The target is ribulose-phosphate 3-epimerase from flowering plants (Mesangiospermae).

Target sequence: MGVTPKIAPSMLSSDFANLASEAQRMLHFGADWLHMDIMDGHFVPNLTIGAPVIESLRKHTKGYLDCHLMVTNPLDYVEPLAKAGASGFTFHVETSKDNWEELIQRIKSHGMTPGVALKPGTPIEEVYPLVEAGNPVEMVLVMTVEPGFGGQKFMPEMMDKVSSLLCYA

Starting minibinder sequence: MYRVRVYADGDDFVVVEVDDRTVRLPGPRRVNPIHLPSGRLIAVDVDVDPRRGPQSFTLERRR

Folding the sequences together gives this model.
């Protein structure tokens, strides 16, 4: 039994003053998940949304909230996002080198699905321990643009990382 | 293989094609991450820029 592809549009370019209607439109037009870009202004220069926004959005949708944590301290956000009703919690390998085992356990213990993302400049091999762990992440997000901004050129060479990961596993 | 194409449709829509499935989403110039399965979920983000034309790539299906 195979896994069907998921289409998860980013809500980053949405009208945040009307986020609930934006989310409902995406799902109505056929999105599977809603990709929520959470930026702290430190891991990336932009500051976007946090748990209060996720909590408010959850009141208006049953959709899968695929949260992407572009933050320096992801462990601090696990409980607040769980309480807010996040579905997936994707953290960056670059900010979790010393604590990813604990991070995955905490994410799962709060009922969320853990994922790991990596920036274009980060070698794919850095996620191999998280994929092979006894308690692994369930998703790898290979970024083809630098985190923090929209409107960037797709970097097709990042697909080599996808190929490498498929061969490794 | 999953063949994926992502492109703008005018100023108002982004089209995502995954093999025979087509989804047309509001909002050109939006960042649109795509989650493509392969026994584990592998996501690839794709930022749509109408000035650059369609972006396409292929992922291997599980055997």
């Amino acid at each position: 039994m195979g896994v069907t592809p998921k289409i998860a549009p980013s809500m980053l370019s949405s009208d945040f003053a009307n986020l609930a209607s934006e989310a409902q439109r995406m799902l109505h037009f056929g999105a599977d998940w809603l990709h929520m870009d959470i930026m702290d202004g430190h891991f990336v220069p932009n500051l976007t949304i946090g748990a209060p926004v996720i909590e408010s959005l959850r009141k208006h949708t049953k959709g899968y909230l695929d949260c992407h944590l572009m933050v320096t301290n992801p462990l601090d956000y696990v409980e607040p996002l769980a309480k807010a009703g996040a579905s997936g919690f994707t953290f960056h390998v670059e900010t979790s080198k010393d604590n990813w085992e604990e991070l995955i356990q905490r994410i799962k213990s709060h009922g969320m699905t853990p994922g790991v993302a990596l920036k274009p400049g980060t070698p794919i091999e850095e996620v191999y321990p998280l994929v092979e762990a006894g308690n692994p992440v369930e998703m790898v997000l290979v970024m083809t643009v630098e985190p923090g901004f929209g409107g960037q050129k797709f970097m097709p060479e990042m697909m080599d990382k996808v190929s490498s990961l498929l061969c490794y596993a | 293989m999953y063949r994926v194409r992502v492109y703008a449709d005018g100023d108002d829509f982004v089209v995502v094609e995954v093999d025979d499935r087509t989804v047309r989403l509001p909002g050109p110039r939006r960042v649109n991450p795509i989650h493509l399965p392969s026994g584990r979920l592998i996501a690839v983000d794709v930022d749509v820029d109408p000035r650059r034309g369609p972006q396409s790539f292929t992922l291997e299906r599980r055997r």

All structures and binding outcomes here come from computation, and none has been measured.

## Position 25

What happens when Leu25, in the binder's third strand, changes to Asp?

Predicted affinity is far lower, and the starting design remains the parent. Leu25 lies against the target's Pro9, Met26, Phe29 and Ala31, whereas the mutant cannot be placed reliably. Burying a carboxylate in this hydrophobic patch is probably costly.

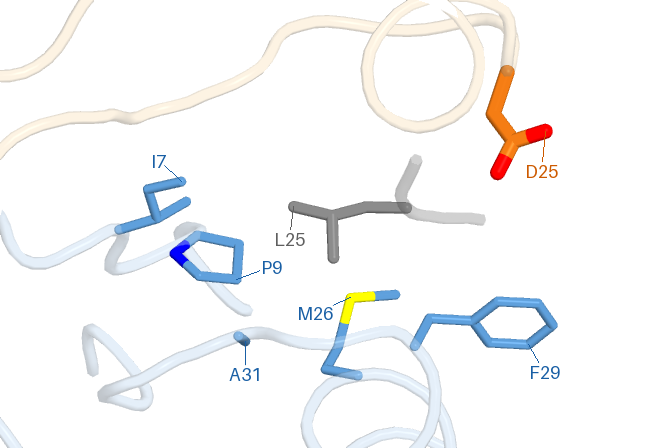
Leu25 to Asp, overlaid on the parent's pose near target Pro9, Met26 and Phe29, with the old side chain gray, the new orange and target residues blue. Throughout, dashed lines are the polar contacts of just the one model drawn; the text goes by what most predictions agree on, which may be fewer bonds.

## Positions 25 and 26

What if Leu25 to Asp comes with Pro26 to Ala?

This mutant is a much poorer predicted binder. The parent's Pro26 rests on the target helix at Arg25, Met26 and Phe29, but the mutant's placement is uncertain. Asp25 alone causes a large drop, so alanine's effect is unknown.

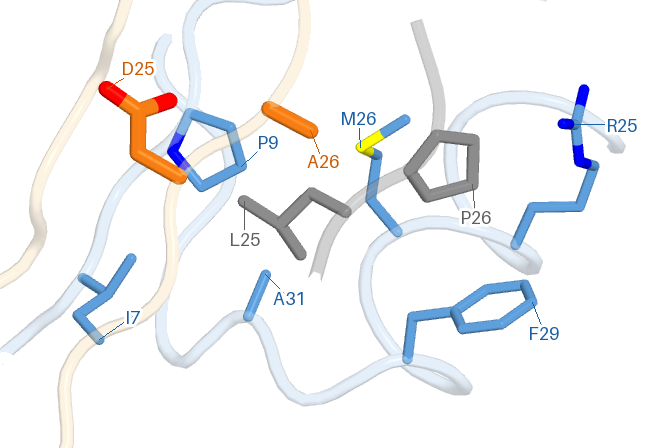
Leu25 to Asp and Pro26 to Ala, overlaid near target Arg25, Met26 and Phe29.

## Positions 34 and 52

How does the binder fare with Ile34 to Val and Arg52 to Asp?

The pair is predicted to stabilize the complex and is carried forward. Either residue at strand position 34 only grazes target Lys6. Loop residue Arg52 lies against target Lys153, while Asp52 has no lasting partner, and binder Asp45 loses hydrogen bonds to target Thr144. Relieving repulsion near Lys153 may help, but neither substitution is isolated.

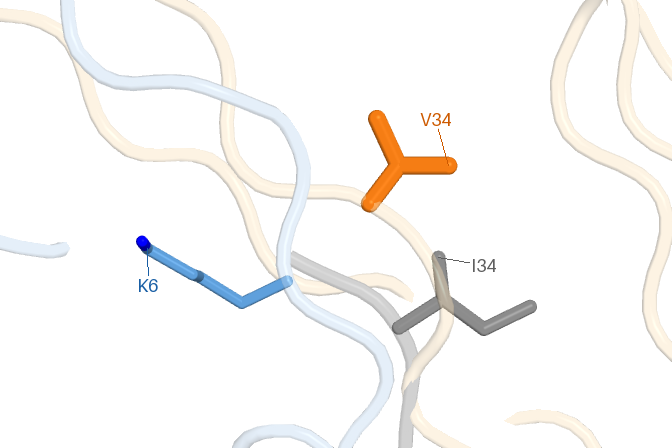
Ile34 to Val beside target Lys6, with the old binder overlaid on the new pose.

## Positions 30 and 35

What comes of Arg30 to Ala with His35 to Phe?

Predicted affinity is lower, so the parent stays. The binder docks differently. Loop residue 30 trades hydrogen bonds with target Ser10 and a salt bridge with Asp37 for contacts with Val145 and Gln152. Strand residue 35 leaves target Lys6, Trp33 and Met139 for Val140, Val142, Val162 and Leu165. Either substitution could drive the rearrangement.

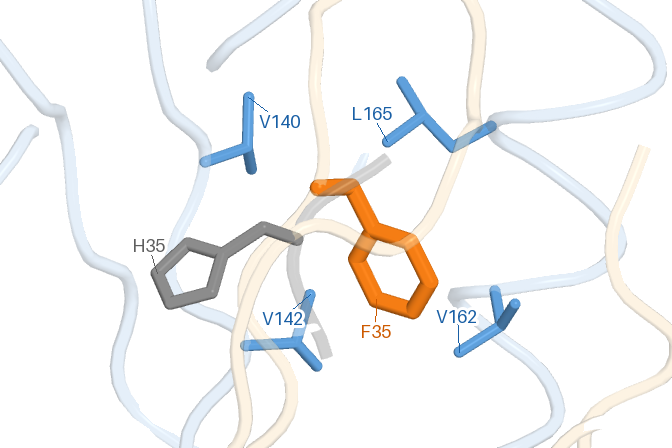
His35 to Phe in the new pose, near target Val140, Val142, Val162 and Leu165.

## Position 35

And His35 to Asp by itself?

It is predicted to destabilize the complex and is dropped. Asp35 keeps none of histidine's packing with target Lys6, Trp33 and Met139, and new hydrogen bonds elsewhere do not compensate. A short, charged side chain seems ill suited to this largely nonpolar surface.

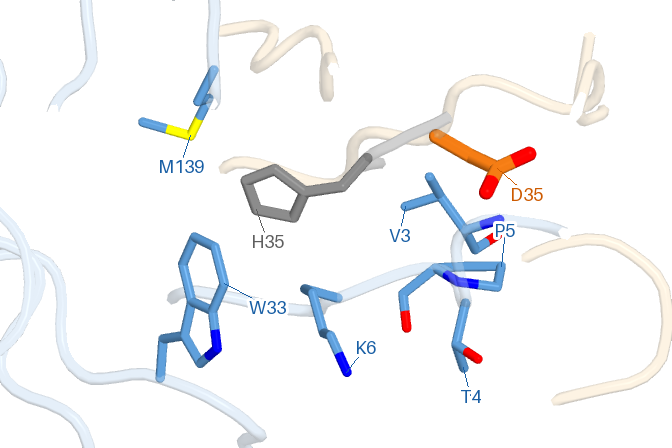
His35 to Asp near target Lys6, Trp33 and Met139.

## Positions 16 and 26

What do Val16 to Asn and Pro26 to Met do together?

Predicted affinity falls steeply, and neither is kept. In the parent, second-strand Val16 touches target Ile7 and Pro26 meets the helix; the mutant has no dependable docking. A polar amide beside Ile7, the loss of proline's rigidity, or both may be responsible.

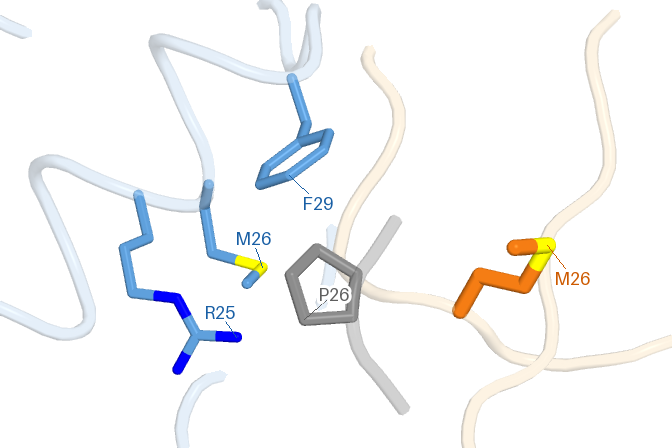
Pro26 to Met, overlaid near target Arg25, Met26 and Phe29.

## Positions 33 and 35

What about Pro33 to Ile with His35 to Phe?

This mutant is a better predicted binder and becomes the parent. Ile33, like proline, only brushes the target around Lys6 and Ile7, and Phe35 now meets target Pro5. Between them, binder Val34 gains a backbone hydrogen bond with Lys6 and packs against Trp33. Removing proline may improve strand pairing. Since Phe35 also appears in a poorer mutant, it cannot be credited alone.

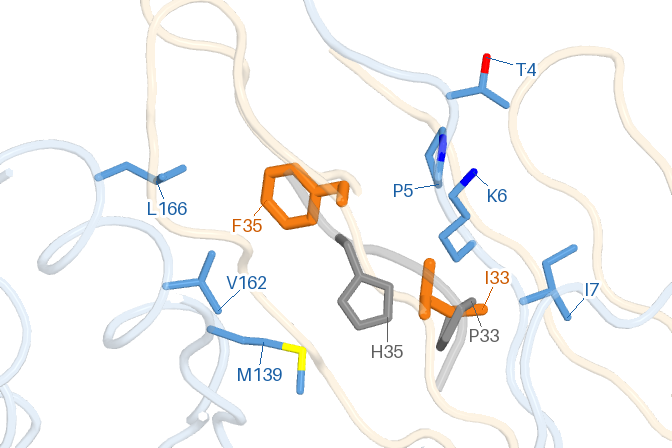
Pro33 to Ile and His35 to Phe near target Pro5, Lys6 and Ile7.

## Positions 38 and 52

How do the loop substitutions Ser38 to Met and Asp52 to Tyr fare?

They are predicted to destabilize the complex and are discarded. Met38 reaches target Leu166 and Ala169, where serine has no regular partner, and Tyr52 leans on Lys153, which aspartate only skims. Added packing does not explain the decline, though losing a negative charge near Lys153 might.

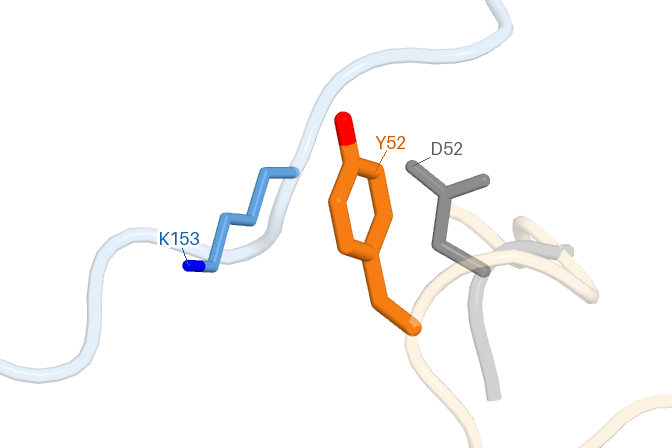
Asp52 to Tyr beside target Lys153, with the old binder overlaid on the new pose.

## Positions 32 and 43

What follows from Asn32 to Arg and Ala43 to Tyr, both in strands?

The mutant is a far poorer predicted binder, leaving the parent in place. Arg32 keeps the backbone bond to target Ala8 and forms a salt bridge with Asp37, while binder Arg30 loses its own. Tyr43 still pairs with target Val140 and adds Glu138, Trp33 and Met139. These bulkier residues may crowd the interface, but their effects cannot be separated.

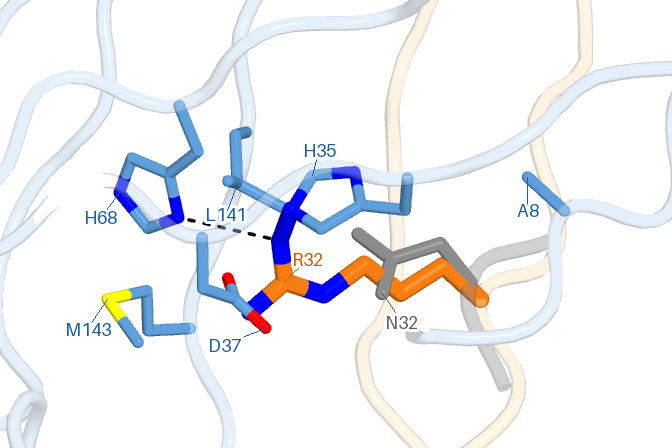
Asn32 to Arg near target Ala8, His35 and Asp37.

## Position 38

What does Ser38 to Gln do?

Predicted affinity is about the same, and Ser38 stays. Glutamine makes only glancing contact with target Leu166, so this loop position probably contributes little with either polar residue.

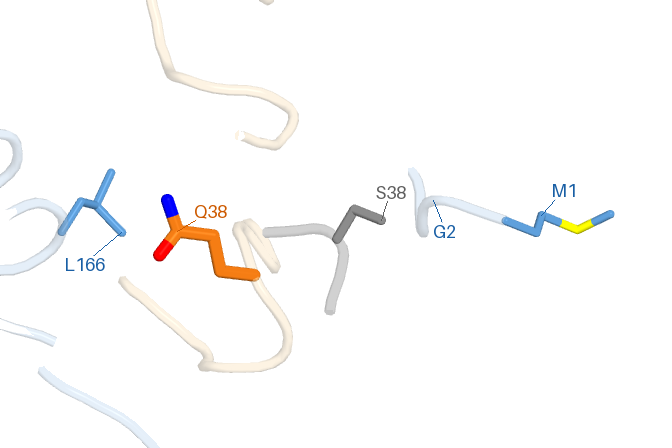
Ser38 to Gln near target Leu166.

## Position 29

What if loop residue Arg29 changes to Phe?

The mutant is a poorer predicted binder and is set aside. Arg29 packs against target Pro9 and Met26, hydrogen-bonds to Ser14 and the Ser10 backbone, and forms a salt bridge with Glu22. Phenylalanine holds none of these contacts, suggesting that the site suits a long chain with a charged tip.

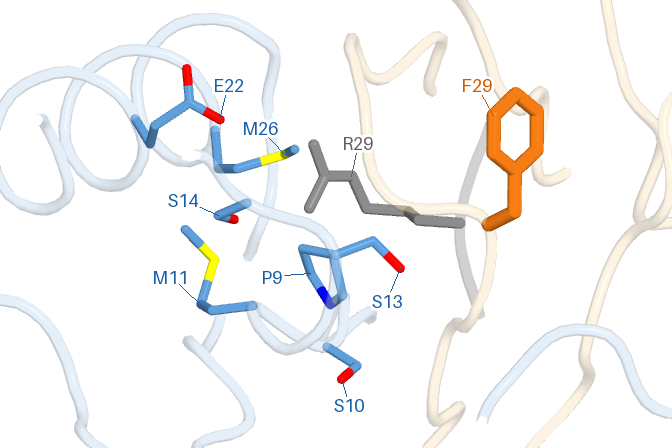
Arg29 to Phe near target Pro9, Ser10, Ser14, Glu22 and Met26.

## Position 21

How does Arg21 to Pro, in the third strand, turn out?

Predicted affinity hardly moves, and the parent is retained. Proline gives up hydrogen bonds to the target's Pro5 and Gly30 backbones, packing with Ile7 and a salt bridge with Asp32. Those contacts may be worth little, or new packing by binder Ile33 and Leu41 may offset them.

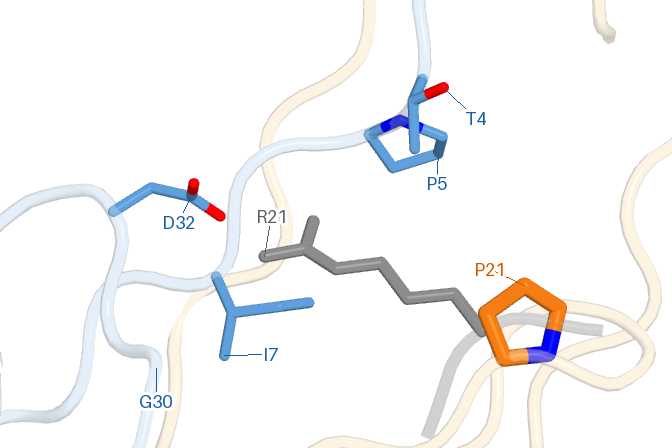
Arg21 to Pro near target Pro5, Ile7, Gly30 and Asp32.

## Position 40

What is the effect of Arg40 to Leu, in the loop before the fifth strand?

Predicted affinity is higher, and this mutant becomes the parent. Arginine only brushes target Ala169, whereas leucine nestles among Val131, Glu138, Met139, Val140 and Leu165. Filling this mostly hydrophobic site is the likely benefit.

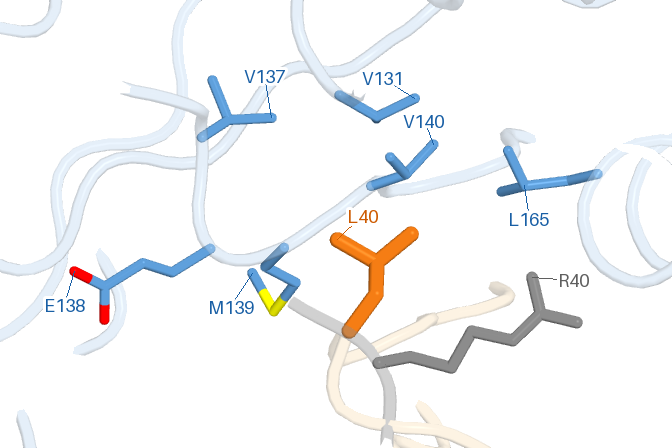
Arg40 to Leu in the new pose, near target Val131, Met139, Val140 and Leu165.

## Positions 26 and 45

What happens with Pro26 to His and Asp45 to Gln?

The pair is predicted to destabilize the complex greatly and is dropped. The binder shifts, and His26 loses the helix contacts. Fifth-strand residue 45 exchanges packing on target Met143 and hydrogen bonds with Thr144 for a bond to target His35. Disturbing two separate anchors probably hurts, in unknown shares.

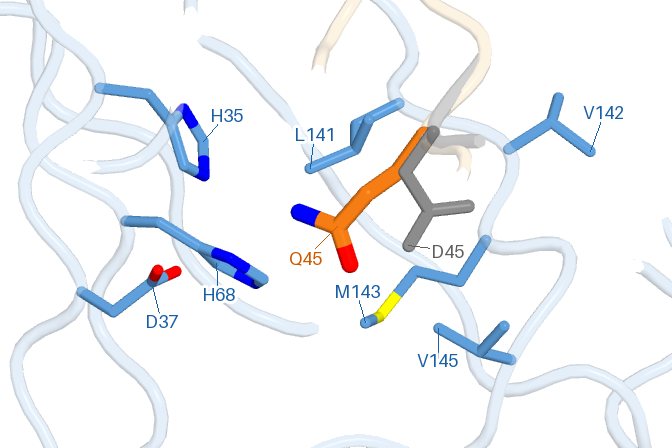
Asp45 to Gln near target His35 and Met143.

## Positions 2 and 30

What about Tyr2 to Phe with Arg30 to Met?

Predicted affinity is essentially unchanged, so neither is adopted. First-strand Phe2 still covers target Thr4 and Pro5 but loses the hydrogen bond to Val3. Met30 keeps the backbone bond to target Ser10 and touches Val145, without the Asp37 salt bridge. Both the hydroxyl and the charge appear dispensable in this combination.

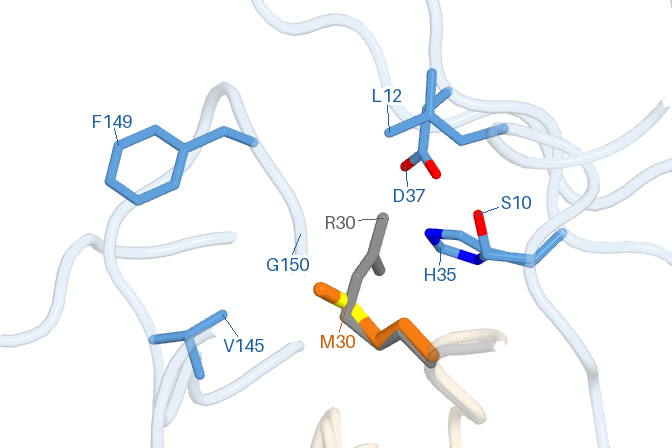
Arg30 to Met near target Ser10, Asp37 and Val145.

## Positions 2 and 33

How do Tyr2 to Pro and Ile33 to Val compare with the parent?

They make a poorer predicted binder and are not kept. Pro2 only skims target Pro5, losing tyrosine's contacts with Val3 and Thr4, and Val33 no longer brushes Ile7. Losing the aromatic ring is a plausible cause, though valine may contribute.

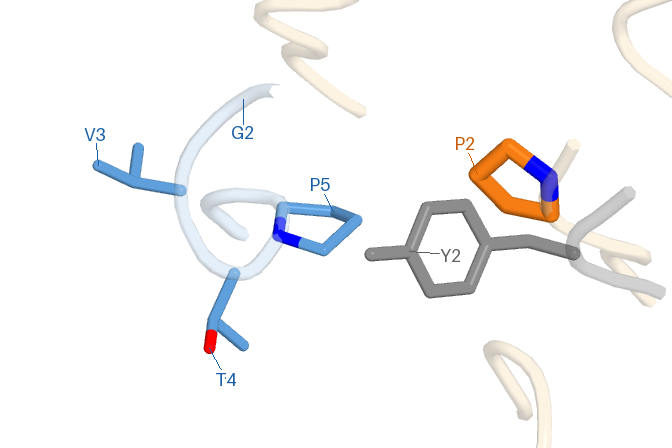
Tyr2 to Pro near target Val3, Thr4 and Pro5.

## Position 13

What does Phe13 to Val, in the second strand, change?

The mutant is a comparable predicted binder, and the parent stands. Phenylalanine only grazes target Phe29, so valine's lack of contact probably costs little.

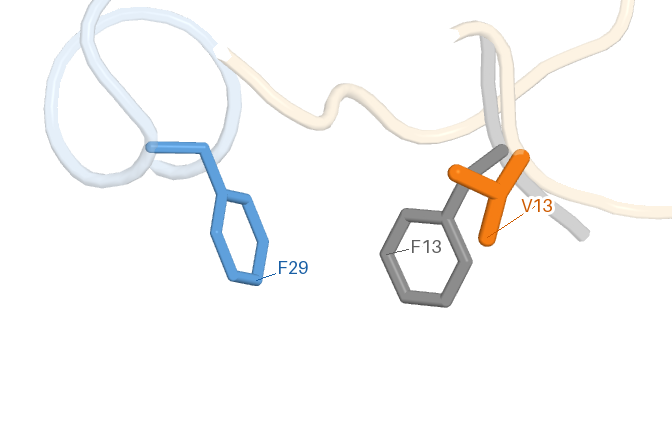
Phe13 to Val near target Phe29.

## Position 47

And Asp47 to Asn, in a binder loop?

Predicted affinity stays about level, and Asp47 is retained. Aspartate hydrogen-bonds to the target backbone at Gly151 and Gln152. Asparagine keeps the Gln152 bond, suggesting that the charge is unnecessary.

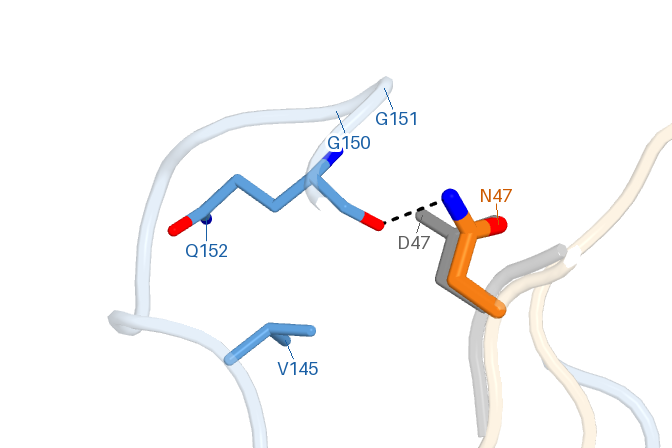
Asp47 to Asn near target Gly151 and Gln152.

## What the predictions favor

Which design comes out best?

It carries Pro33 to Ile, Ile34 to Val, His35 to Phe, Arg40 to Leu and Arg52 to Asp. Its predicted affinity is far higher than the starting design's, and its interface is confidently modelled.

Final sequence: MYRVRVYADGDDFVVVEVDDRTVRLPGPRRVNIVFLPSGLLIAVDVDVDPRDGPQSFTLERRR

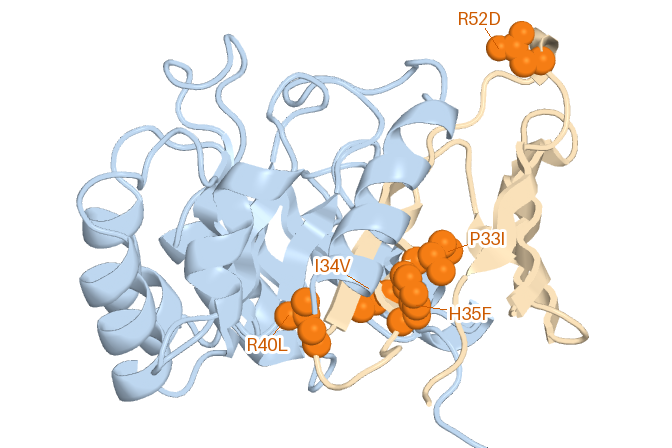
The final complex, with the target pale blue, the binder pale orange and side chains that differ from the start as orange spheres.

What does this target want from a binder?

The predictions favor strand pairing supported by hydrophobic side chains. Binder residues 32 and 34 pair with target Ala8 and Lys6, while 41 and 43 pair with the stretch from Glu138 to Val142. Single substitutions give the clearest support for Leu25 by target Pro9 and Phe29, Leu40 by Val131 and Leu165, and Arg29 reaching Glu22.

Combined substitutions more tentatively favor Ile33 with Phe35, Val34 with Asp52 (which finally forms a salt bridge with target Lys153), and an aromatic ring at 2. They also support keeping Val16, Pro26, Asn32, Ala43 and Asp45. Binder Ile42, Val44, Val46 and Phe57 cover the target's hydrophobic surface from Phe154 to Leu166, but are untested.

Binder positions 13, 21, 38 and 47 tolerate the single substitutions tried. The predictions argue against aspartate at 25 or 35, phenylalanine at 29, and bulky residues at 32 and 43 together.